# Nanobody variants against a GNAT family acetyltransferase

The target is a GNAT family acetyltransferase from Eubacteriales.

Target sequence: MEEEILQIEELSINAFPAILTELYDGWILRYSNGYTYRGNSINPLYSSTIDLENKIDYCEDKYFKKGLPCIYKMTENAAEGLDTCLEKRGYTIEKSADIMVCEIDKSTVSQLQDVNISMDMTDEWLEGFLNLNEIIEESIKSTVKTMLSNIQNPVICVNINEGDTMIACGLGVLENRKIGLYDIIVMEQYRCKGLGGKICKEIIDQGIKNGADMAYLQVTSLNEQAVRLYNSLGFKKLYTYWYRVKKVI

Starting nanobody sequence: QLQLVESGGGLVQAGGSLRLSCTASGRSTIEGWFRQGPGKEREFVASINWIFGSTYYADSVKGRFTISRDNAKNTLYLQMNSLKSEDTAVYYCAKGEGDDSFGNPHRSSIYYVWGKGTRVTVSS

Predicted starting complex, target first:
């Protein structure tokens, strides 16, 4: 349990690289221009030697000087007393999500028709992804492109088109025989037609072909439709993470 | 249970202004306004990420509408200036959790709690 959580947390950091990363006595400090919780949070993954209160003060100073909120990504593996200490300091829980996993059976692999696959993040896929996400602000586009270009592990880019228009996409990231499912998007008018499942199955199939023995993903329990889809694909909840957040006041 | 109550709708002449309000118990990461015009699908208007202070606007309202939040009153606002007849719609506030990856505040699927709506009519 403890080792499996740490492994997936490390995979998740590598699959969603921040623009800038700093190491501080077992904590990983991430900065991505204030775009996303994941890219702008402290990941307290490892043992510390510095006093907890002093570490929190140091991190607050670093983030607040940049005009950023101070955010911790918490799991049950975080050091005892950290979550309570953050709460006493005015950190509120602002978001939580579940990590779901699925063990992969190599005996049934089939390629789905009408699904495009690339082992490279092509300009065409990236532009389609940005359009599906309706990411149109140039500063946000630049941040997203930089973060995606920082992924150092093999990627699997999947999309479904109708004519020249991308109507669904997804991203897989391979590391350590695990395939991570990211950025599964289906155009609104094409939802509830099985496209999300096709994207997920294709990423998993490509993961199998490249030696993966497990798939993982993250989803908020509030997204009941996505949770039902992932359950139907054999995913089970492994653990929950939450963000502890403090704004500059 | 989280409840959203919109107010401030009404009839206004083209070129006029209105301010919509949305009051809710509880806090959420992202808050937004959507609208549905006669015979049209619901569309994104504006959103604010409370944590990072980021705001986003549909192109059709950029420069005319301003989204803001009063944290002490737990109230979301939409200031609508230079109103046009095409702004006639039922306006809905919504609250959700922004994606902690490359999420987009324009997508309605990230919003899990919705208000009942307040009608805005812009006469020509």
């Amino acid at each position: 349990m403890e080792e499996e959580i740490l492994q997936i947390e490390e995979l998740s950091i590598n699959a969603f690289p921040a623009i800038l990363t700093e190491l501080y006595d077992g904590w990983i400090l991430r900065y991505s221009n204030g775009y996303t919780y994941r890219g702008n949070s402290i990941n307290p993954l490892y043992s510390s030697t510095i006093d907890l209160e002093n570490k929190i003060d140091y991190c607050e100073d670093k983030y607040f000087k940049k005009g950023l909120p101070c955010i911790y990504k918490m799991t049950e593996n975080a050091a005892e007393g950290l979550d309570t200490c953050l709460e006493k300091r005015g950190y509120t829980i602002e978001k939580s999500a579940d990590i779901m996993v699925c063990e992969i059976d190599k005996s049934t692999v089939s390629q789905l028709q009408d699904v495009n696959i690339s082992m490279d993040m092509t300009d065409e896929w990236l532009e389609g992804f940005l359009n599906l996400n309706e990411i149109i602000e140039e500063s946000i586009k630049s941040t997203v492109k930089t973060m995606l270009s920082n992924i150092q592990n093999p990627v699997i880019c999947v999309n479904i088109n109708e004519g020249d228009t991308m109507i669904a996409c997804g991203l897989g990231v391979l590391e350590n025989r695990k395939i991570g499912l990211y950025d599964i998007i289906v155009m609104e008018q094409y939802r509830c037609k099985g496209l999300g499942g096709k994207i997920c199955k294709e990423i998993i199939d490509q993961g199998i072909k490249n030696g993966a023995d497990m798939a993982y993903l993250q989803v908020t329990s509030l997204n009941e439709q996505a949770v039902r889809l992932y359950n139907s694909l054999g995913f089970k909840k492994l653990y929950t993470y939450w963000y502890r957040v403090k704004k500059v006041i | 249970q989280l409840q959203l109550v919109e107010s401030g709708g009404g009839l206004v002449q083209a070129g006029g202004s209105l301010r919509l309000s949305c009051t809710a118990s509880g806090r959420s990461t992202i808050e937004g306004w959507f609208r549905q015009g006669p015979g049209k699908e619901r569309e994104f208007v504006a959103s604010i990420n409370w944590i990072f202070g980021s705001t986003y606007y549909a192109d059709s309202v950029k420069g005319r509408f301003t989204i803001s939040r009063d944290n002490a009153k737990n109230t979301l606002y939409l200031q609508m200036n230079s109103l046009k007849s095409e702004d006639t719609a039922v306006y809905y506030c919504a609250k959700g959790e922004g994606d902690d990856s490359f999420g987009n505040p324009h997508r309605s699927s990230i919003y899990y709690v919705w208000g009942k709506g307040t009608r805005v009519t812009v006469s020509s």

All structures and outcomes described here are computed predictions, and none comes from an experiment.

## p.Asp99Thr

Applying p.Asp99Thr to the starting nanobody makes the modelled interaction weaker. Binder Asp99 only grazes target Lys95, and the variant cannot be placed reliably on the target. Losing a negative charge near that lysine may matter, but so faint a contact explains little. The starting sequence remains the working design.

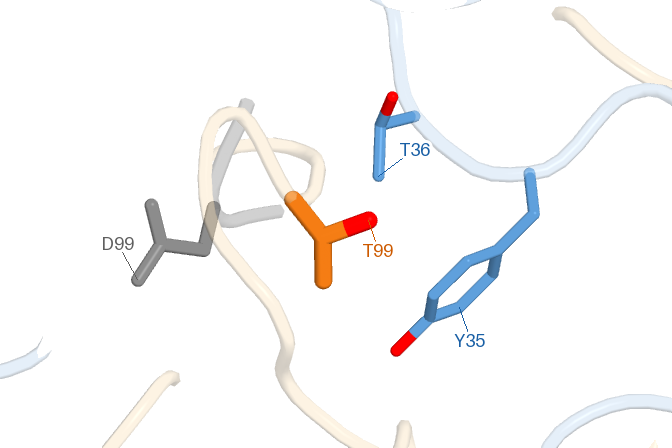
The p.Asp99Thr site near target Tyr35 and Thr36, with the old side chain in gray, the new one in orange and target residues in blue. Dashes in these pictures mark polar contacts in a single prediction; the text counts only contacts that most of the models share.

## p.Arg107Trp

With p.Arg107Trp, the modelled interaction gets much weaker. Binder Arg107 sits near target Arg191, so removing its positive charge might be expected to relieve repulsion. The tryptophan variant has no dependable binding geometry, however, and the contacts do not reveal why. Arg107 stays.

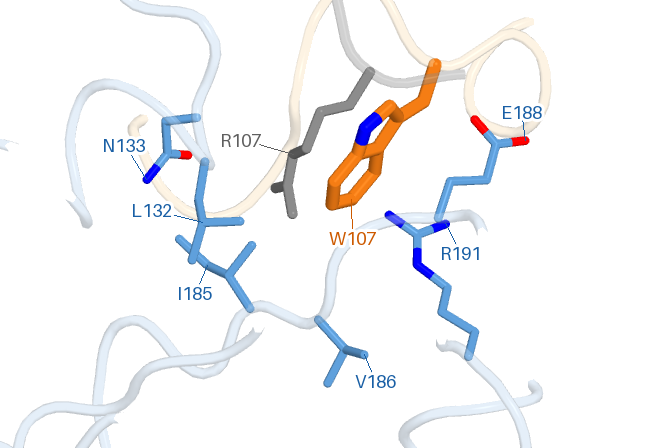
The p.Arg107Trp site, with target residues including Leu132, Asn133, Glu188 and Arg191.

## p.Asn104Ser

The mutation p.Asn104Ser strengthens the modelled interaction. Binder Asn104 hydrogen bonds to the backbone of target Asn133 and rests against Asn133 and Glu134. Serine engages the same target loop one residue further along, bonding to the Glu134 backbone and touching Glu134 and Ile135.

Elsewhere, binder Asp100 gains contact with target Tyr241 and binder Arg107 with target Glu134, while binder Glu97 loses its packing against target Lys95. The shorter polar side chain probably fits the loop more comfortably while still supplying a hydrogen bond. This variant becomes the working design.

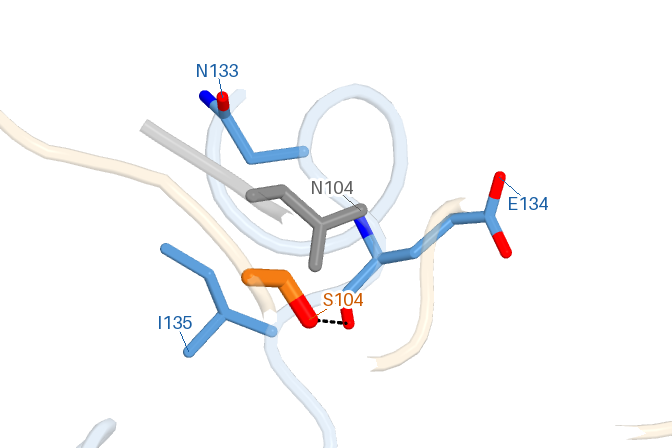
The p.Asn104Ser site beside target Asn133, Glu134 and Ile135.

## p.Phe102Ile and p.Ser104Pro

Together, p.Phe102Ile and p.Ser104Pro leave the modelled interaction far weaker. Binder Phe102 occupies a hydrophobic pocket formed by target Phe16, Tyr35, Phe129, Val144, Met147 and Leu148, while binder Ser104 bonds to the backbone of target Glu134.

The variant's placement is too uncertain to assign new contacts. Isoleucine may fill the pocket poorly, and proline lacks a hydroxyl and restricts the backbone, but their effects cannot be separated. Neither mutation is kept.

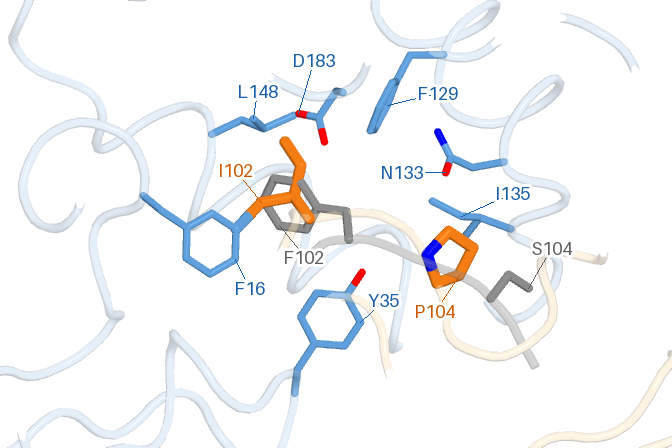
The p.Phe102Ile and p.Ser104Pro sites, with target residues including Phe16, Tyr35, Phe129, Asn133 and Ile135.

## p.Thr29Gly and p.Phe52Arg

A much weaker modelled interaction follows from p.Thr29Gly with p.Phe52Arg. Binder Thr29 touches and hydrogen bonds to target Tyr37, and binder Phe52 lies against target Gly34, Thr36, Pro69 and Ile71.

No reliable complex emerges for this design. Glycine removes the threonine side chain, and arginine brings a charge to an uncharged patch that accommodates an aromatic ring. Either could be costly, and the working design is unchanged.

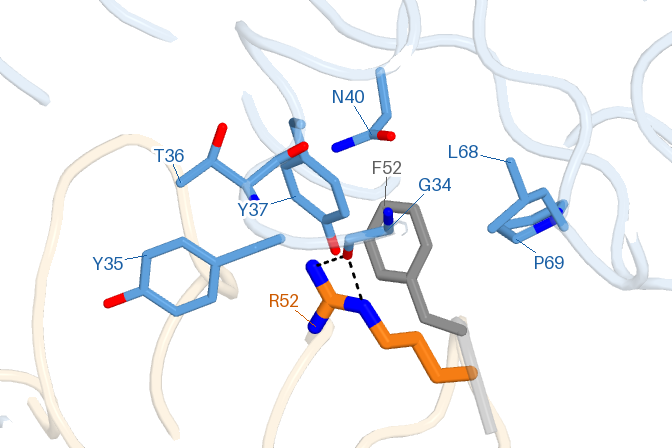
The p.Phe52Arg site, with target residues including Gly34, Thr36, Asn40 and Pro69.

## p.Asp100Trp

The modelled interaction weakens with p.Asp100Trp. Binder Asp100 forms a salt bridge and a backbone-to-backbone hydrogen bond with target Arg38. It also hydrogen bonds to target Tyr241 and Tyr243, and sits against both tyrosines and Lys95.

Tryptophan keeps a backbone hydrogen bond to Arg38 and spreads across target Lys95, Ser96, Ala97, Thr220 and Tyr241, but the salt bridge and the bonds to the tyrosines disappear. Binder Trp50 gains a backbone hydrogen bond to target Lys247, while binder Ser101 loses touch with target Phe16. The broader surface apparently does not compensate for the polar network around the carboxylate, and Asp100 is retained.

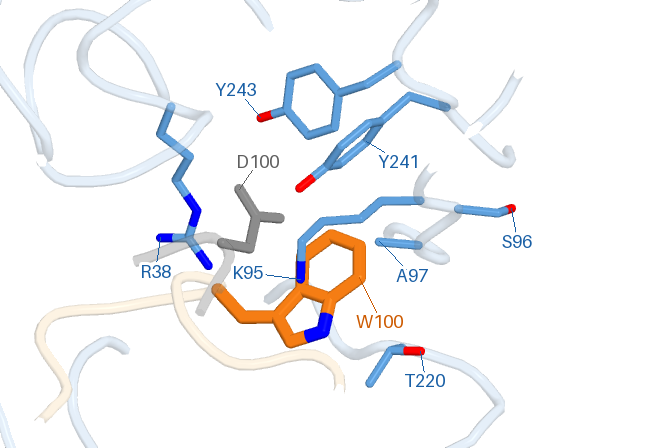
The p.Asp100Trp site, with target residues including Arg38, Lys95, Tyr241 and Tyr243.

## p.Asp100Arg and p.Pro105Ser

Combining p.Asp100Arg with p.Pro105Ser greatly weakens the modelled interaction. Binder Pro105 has no persistent target contact in the working design, whereas Asp100 pairs with target Arg38.

The variant's position on the target is unresolved. Placing a positive charge near target Arg38 and Lys95 is a plausible penalty, although replacing proline could also loosen the binder loop. Both mutations are dropped.

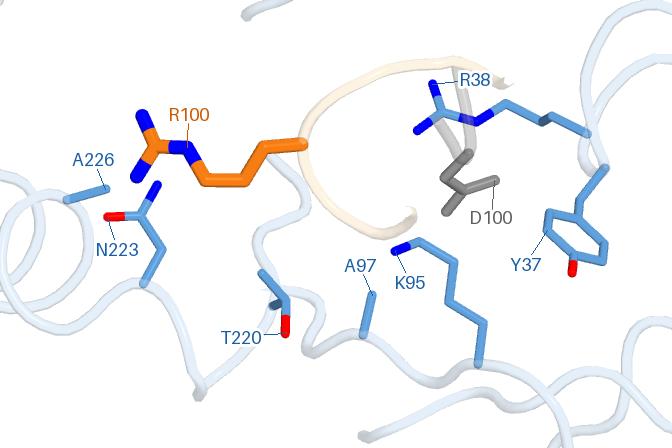
The p.Asp100Arg site, with the variant overlaid on the earlier design's pose near target Tyr37, Arg38, Lys95 and Thr220.

## p.Ile51Phe and p.Asp100Met

The design carrying p.Ile51Phe and p.Asp100Met has a far weaker modelled interaction. Binder Ile51 nestles among target Tyr37, Pro69, Glu94, Val245 and Lys247, where a larger ring might be crowded. Methionine cannot reproduce the salt bridge from binder Asp100 to target Arg38 and is a poor hydrogen bond partner for the target's tyrosines. Without a trustworthy pose, both explanations remain tentative. Neither mutation carries forward.

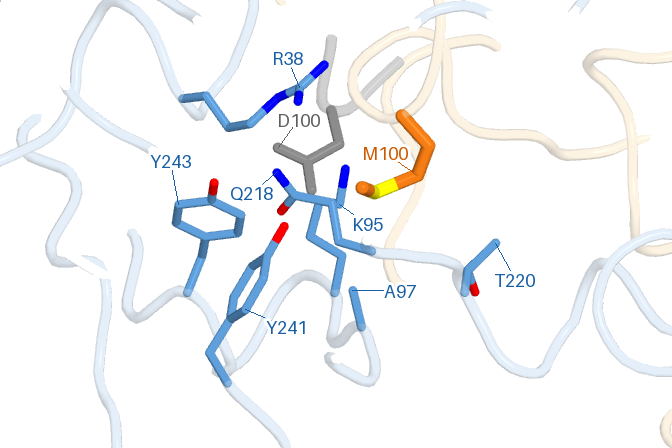
The p.Asp100Met site, with target residues including Arg38, Lys95, Tyr241 and Tyr243.

## p.Gly103Trp

With p.Gly103Trp, the modelled interaction gets stronger. Binder Gly103 offers only a backbone hydrogen bond to target Tyr35. Tryptophan preserves that bond and lays its side chain against the tyrosine.

Nearby, binder Asp100 gains a backbone-to-backbone hydrogen bond with target Tyr37, and binder Ser101 comes into contact with target Arg38. The indole seems to add packing without displacing polar contacts, and may help seat this stretch of the binder along the target loop. Trp103 joins Ser104 in the working design.

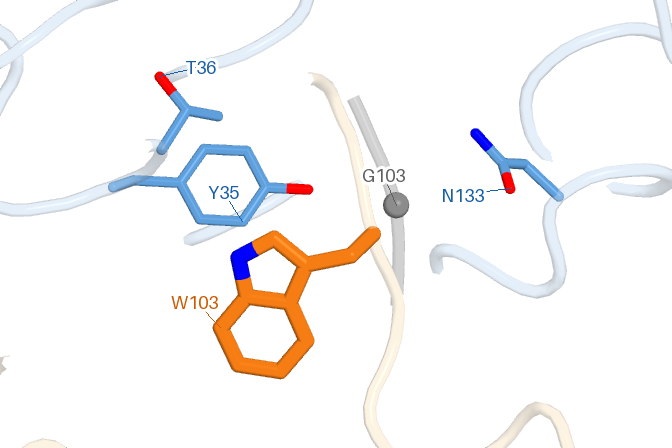
The p.Gly103Trp site beside target Tyr35, Thr36 and Asn133.

## p.Phe52Pro

Introducing p.Phe52Pro weakens the modelled interaction. Binder Phe52 covers target Gly34, Thr36, Tyr37, Asn40, Pro69 and Ile71, while proline makes no lasting contact with the target.

Binder Ile51 exchanges its contacts with target Glu94 and Val245 for one with Leu68, and binder Asp100 loses packing against target Tyr37. Binder Asp99 gains a backbone hydrogen bond with that tyrosine, and binder Trp103 reaches target Thr36. These gains appear insufficient to replace the surface covered by the phenyl ring, so Phe52 stays.

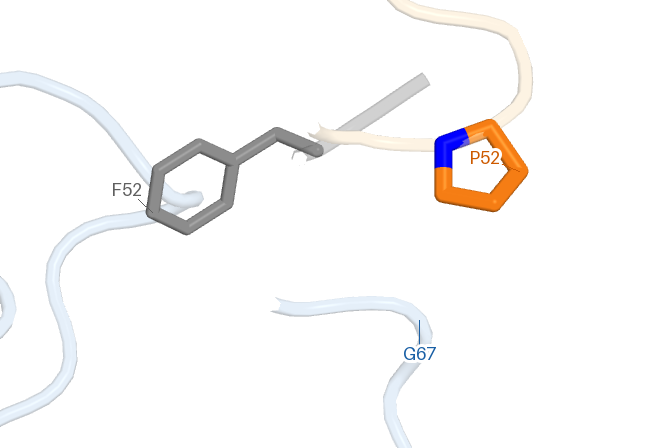
The p.Phe52Pro site near target Gly67, with the old binder overlaid on the new pose.

## p.Asp100Glu and p.Trp103Phe

The modelled interaction becomes much weaker when p.Asp100Glu accompanies p.Trp103Phe. Binder Phe103 keeps both the backbone hydrogen bond and the packing with target Tyr35. Binder Glu100 touches target Lys95 and hydrogen bonds to Gln218 and Tyr241, but loses the aspartate's links to Tyr37, Arg38 and Tyr243.

Binder Gly98 also loses its bond to target Lys95, and binder Ser101 its contacts with target Phe16 and Arg38. This suggests that glutamate is too long for the site despite its matching charge, though a cost from the smaller ring at position 103 cannot be excluded. The pair is not adopted.

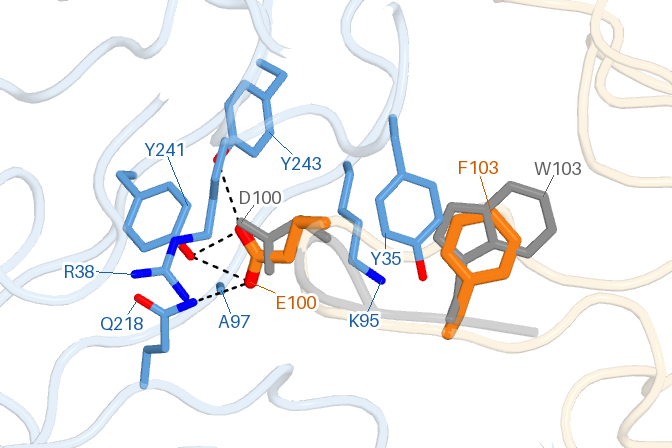
The p.Asp100Glu and p.Trp103Phe sites, with target residues including Tyr35, Arg38, Lys95, Gln218 and Tyr241.

## p.Gly98Val and p.Ser101Gly

Together, p.Gly98Val and p.Ser101Gly make the modelled interaction stronger. Binder Val98 keeps the backbone hydrogen bond that glycine makes to target Lys95. Binder Ser101 rests against target Phe16 and Arg38, whereas Gly101 only brushes those residues and Thr36.

Binder Asp99 now forms a salt bridge with target Arg38, and binder Phe52 loses contact with target Tyr37. The mutated residues' own contacts do not explain the gain. An adjusted loop shape that brings Asp99 to the arginine might, but neither mutation can be credited alone. Both enter the working design.

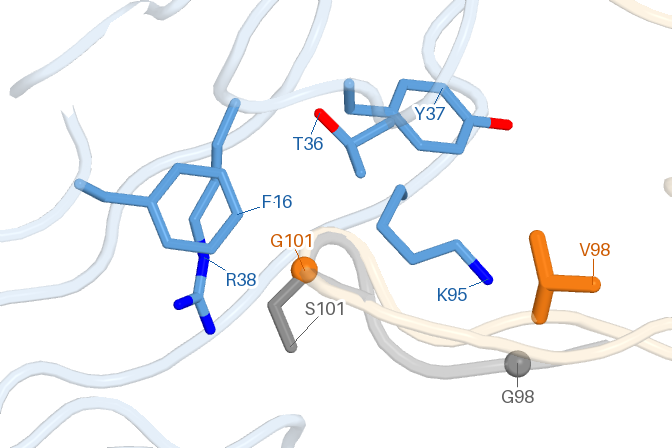
The p.Gly98Val and p.Ser101Gly sites with target Phe16, Thr36, Tyr37, Arg38 and Lys95.

## p.Tyr112Ser

After p.Tyr112Ser, the modelled interaction is essentially unchanged. Neither tyrosine nor serine at this binder position contacts the target consistently. The salt bridge between binder Glu97 and target Lys95 is lost with no evident net cost. The working design keeps Tyr112.

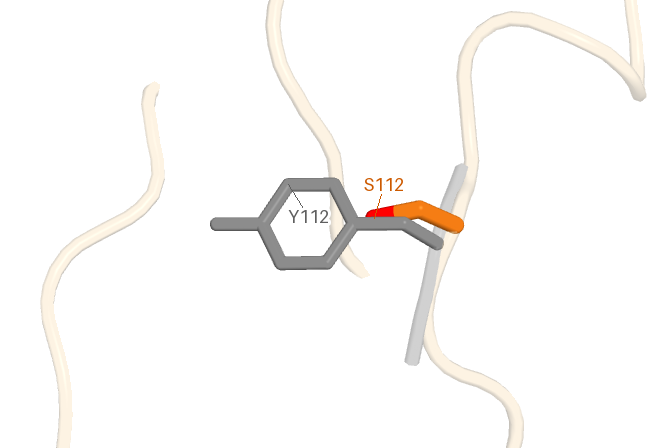
The p.Tyr112Ser site, with no target residue near enough to be drawn.

## p.Tyr56Arg and p.Asp100Ser

Pairing p.Tyr56Arg with p.Asp100Ser gives a far weaker modelled interaction. Binder Arg56 preserves the tyrosine's contacts with target Glu137 and Ile140 and adds a salt bridge to Glu137. Binder Ser100 still touches target Tyr37 and Tyr243 and keeps the backbone bond with Arg38. It lacks the aspartate's salt bridge and its hydrogen bonds to Tyr37, Tyr241 and Tyr243.

Binder Asp99 also loses its salt bridge to target Arg38, and binder Trp50 and Pro105 lose contact with target Lys247 and Ile140, respectively. The disruption around Arg38 probably outweighs the new charge pair, although neither mutation is tested alone. Both are set aside.

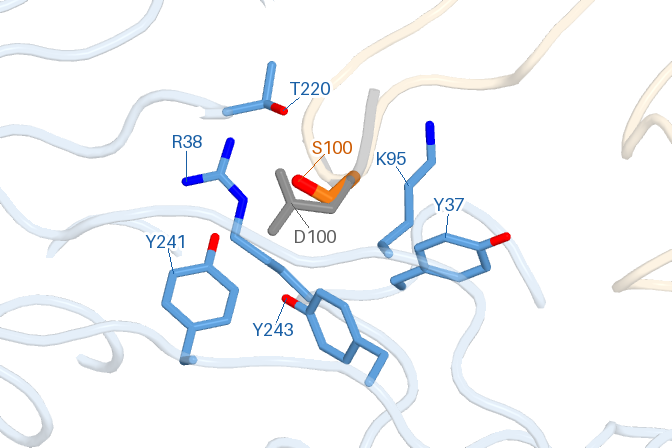
The p.Asp100Ser site, with target residues including Tyr37, Arg38, Tyr241 and Tyr243.

## p.Phe102Met and p.Trp103Ile

With p.Phe102Met and p.Trp103Ile, the modelled interaction weakens sharply. Binder Met102 reaches the same hydrophobic pocket residues as phenylalanine but no longer touches target Asp183. Binder Ile103 keeps the backbone bond to target Tyr35 and loses the packing against it.

Binder Ser104 gains a bond to the backbone of target Asn133. However, the salt bridges from binder Glu97 and Asp99 disappear, as does the contact between binder Tyr56 and target Glu137. Flat aromatic rings may support this loop better than flexible or branched side chains, though each mutation's share is unknown. Neither is kept.

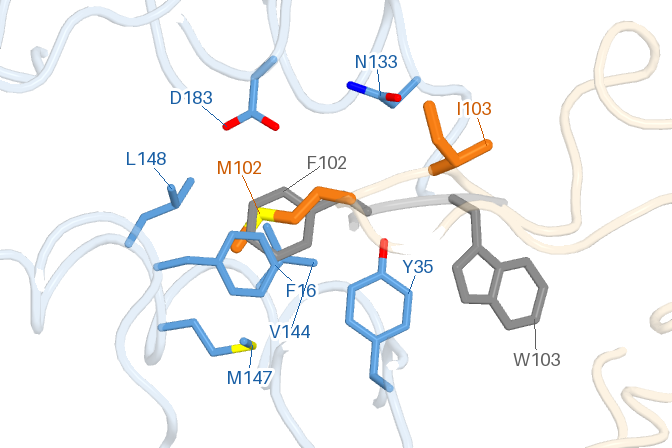
The p.Phe102Met and p.Trp103Ile sites, with target residues including Phe16, Tyr35, Val144, Met147 and Asp183.

## Final design: p.Gly98Val, p.Ser101Gly, p.Gly103Trp and p.Asn104Ser

The best design overall carries these four mutations, and its modelled interaction is much stronger than that of the starting nanobody. Its interface is predicted with confidence.

Final nanobody sequence: QLQLVESGGGLVQAGGSLRLSCTASGRSTIEGWFRQGPGKEREFVASINWIFGSTYYADSVKGRFTISRDNAKNTLYLQMNSLKSEDTAVYYCAKGEVDDGFWSPHRSSIYYVWGKGTRVTVSS

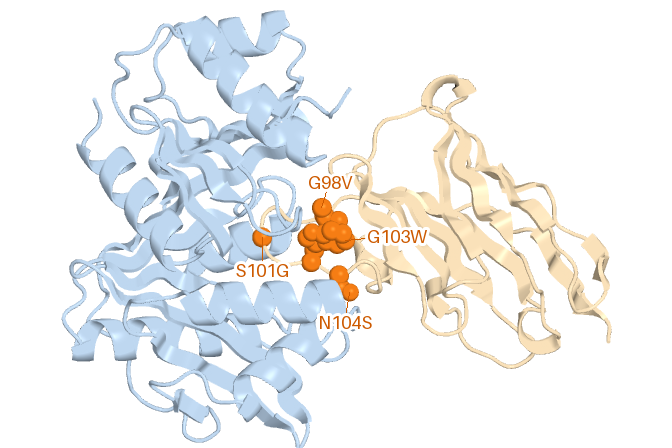
The whole final complex, with the target in pale blue, the binder in pale orange and the side chains that differ from the start as orange spheres.

## What this target wants from a binder

The predictions favor a binder loop that combines a short acidic side chain with aromatic packing. Binder Asp100 links target Arg38, Tyr241 and Tyr243, supported by a further salt bridge from binder Asp99 to Arg38. Every design that replaces Asp100 has a weaker modelled interaction, although only tryptophan is tested alone. Binder Phe102 fills the hydrophobic pocket around target Phe16, Phe129 and Leu148, and binder Trp103 adds packing against target Tyr35.

Around this core, the predictions favor a small hydrogen bond donor, serine, at binder position 104, and Val98 with Gly101 as a pair. Binder Ile51 and Phe52 supply a second hydrophobic patch, with the ring covering target Pro69 and Ile71.

The predictions argue against changing the length or charge of binder Asp100, removing the ring at position 52, or exchanging both aromatics at 102 and 103 for nonaromatic residues. They also disfavor threonine at 99 and tryptophan at 107, for reasons the contacts leave unclear, while position 112 tolerates serine. Added bulk appears most useful where it leaves existing hydrogen bonds and salt bridges in place.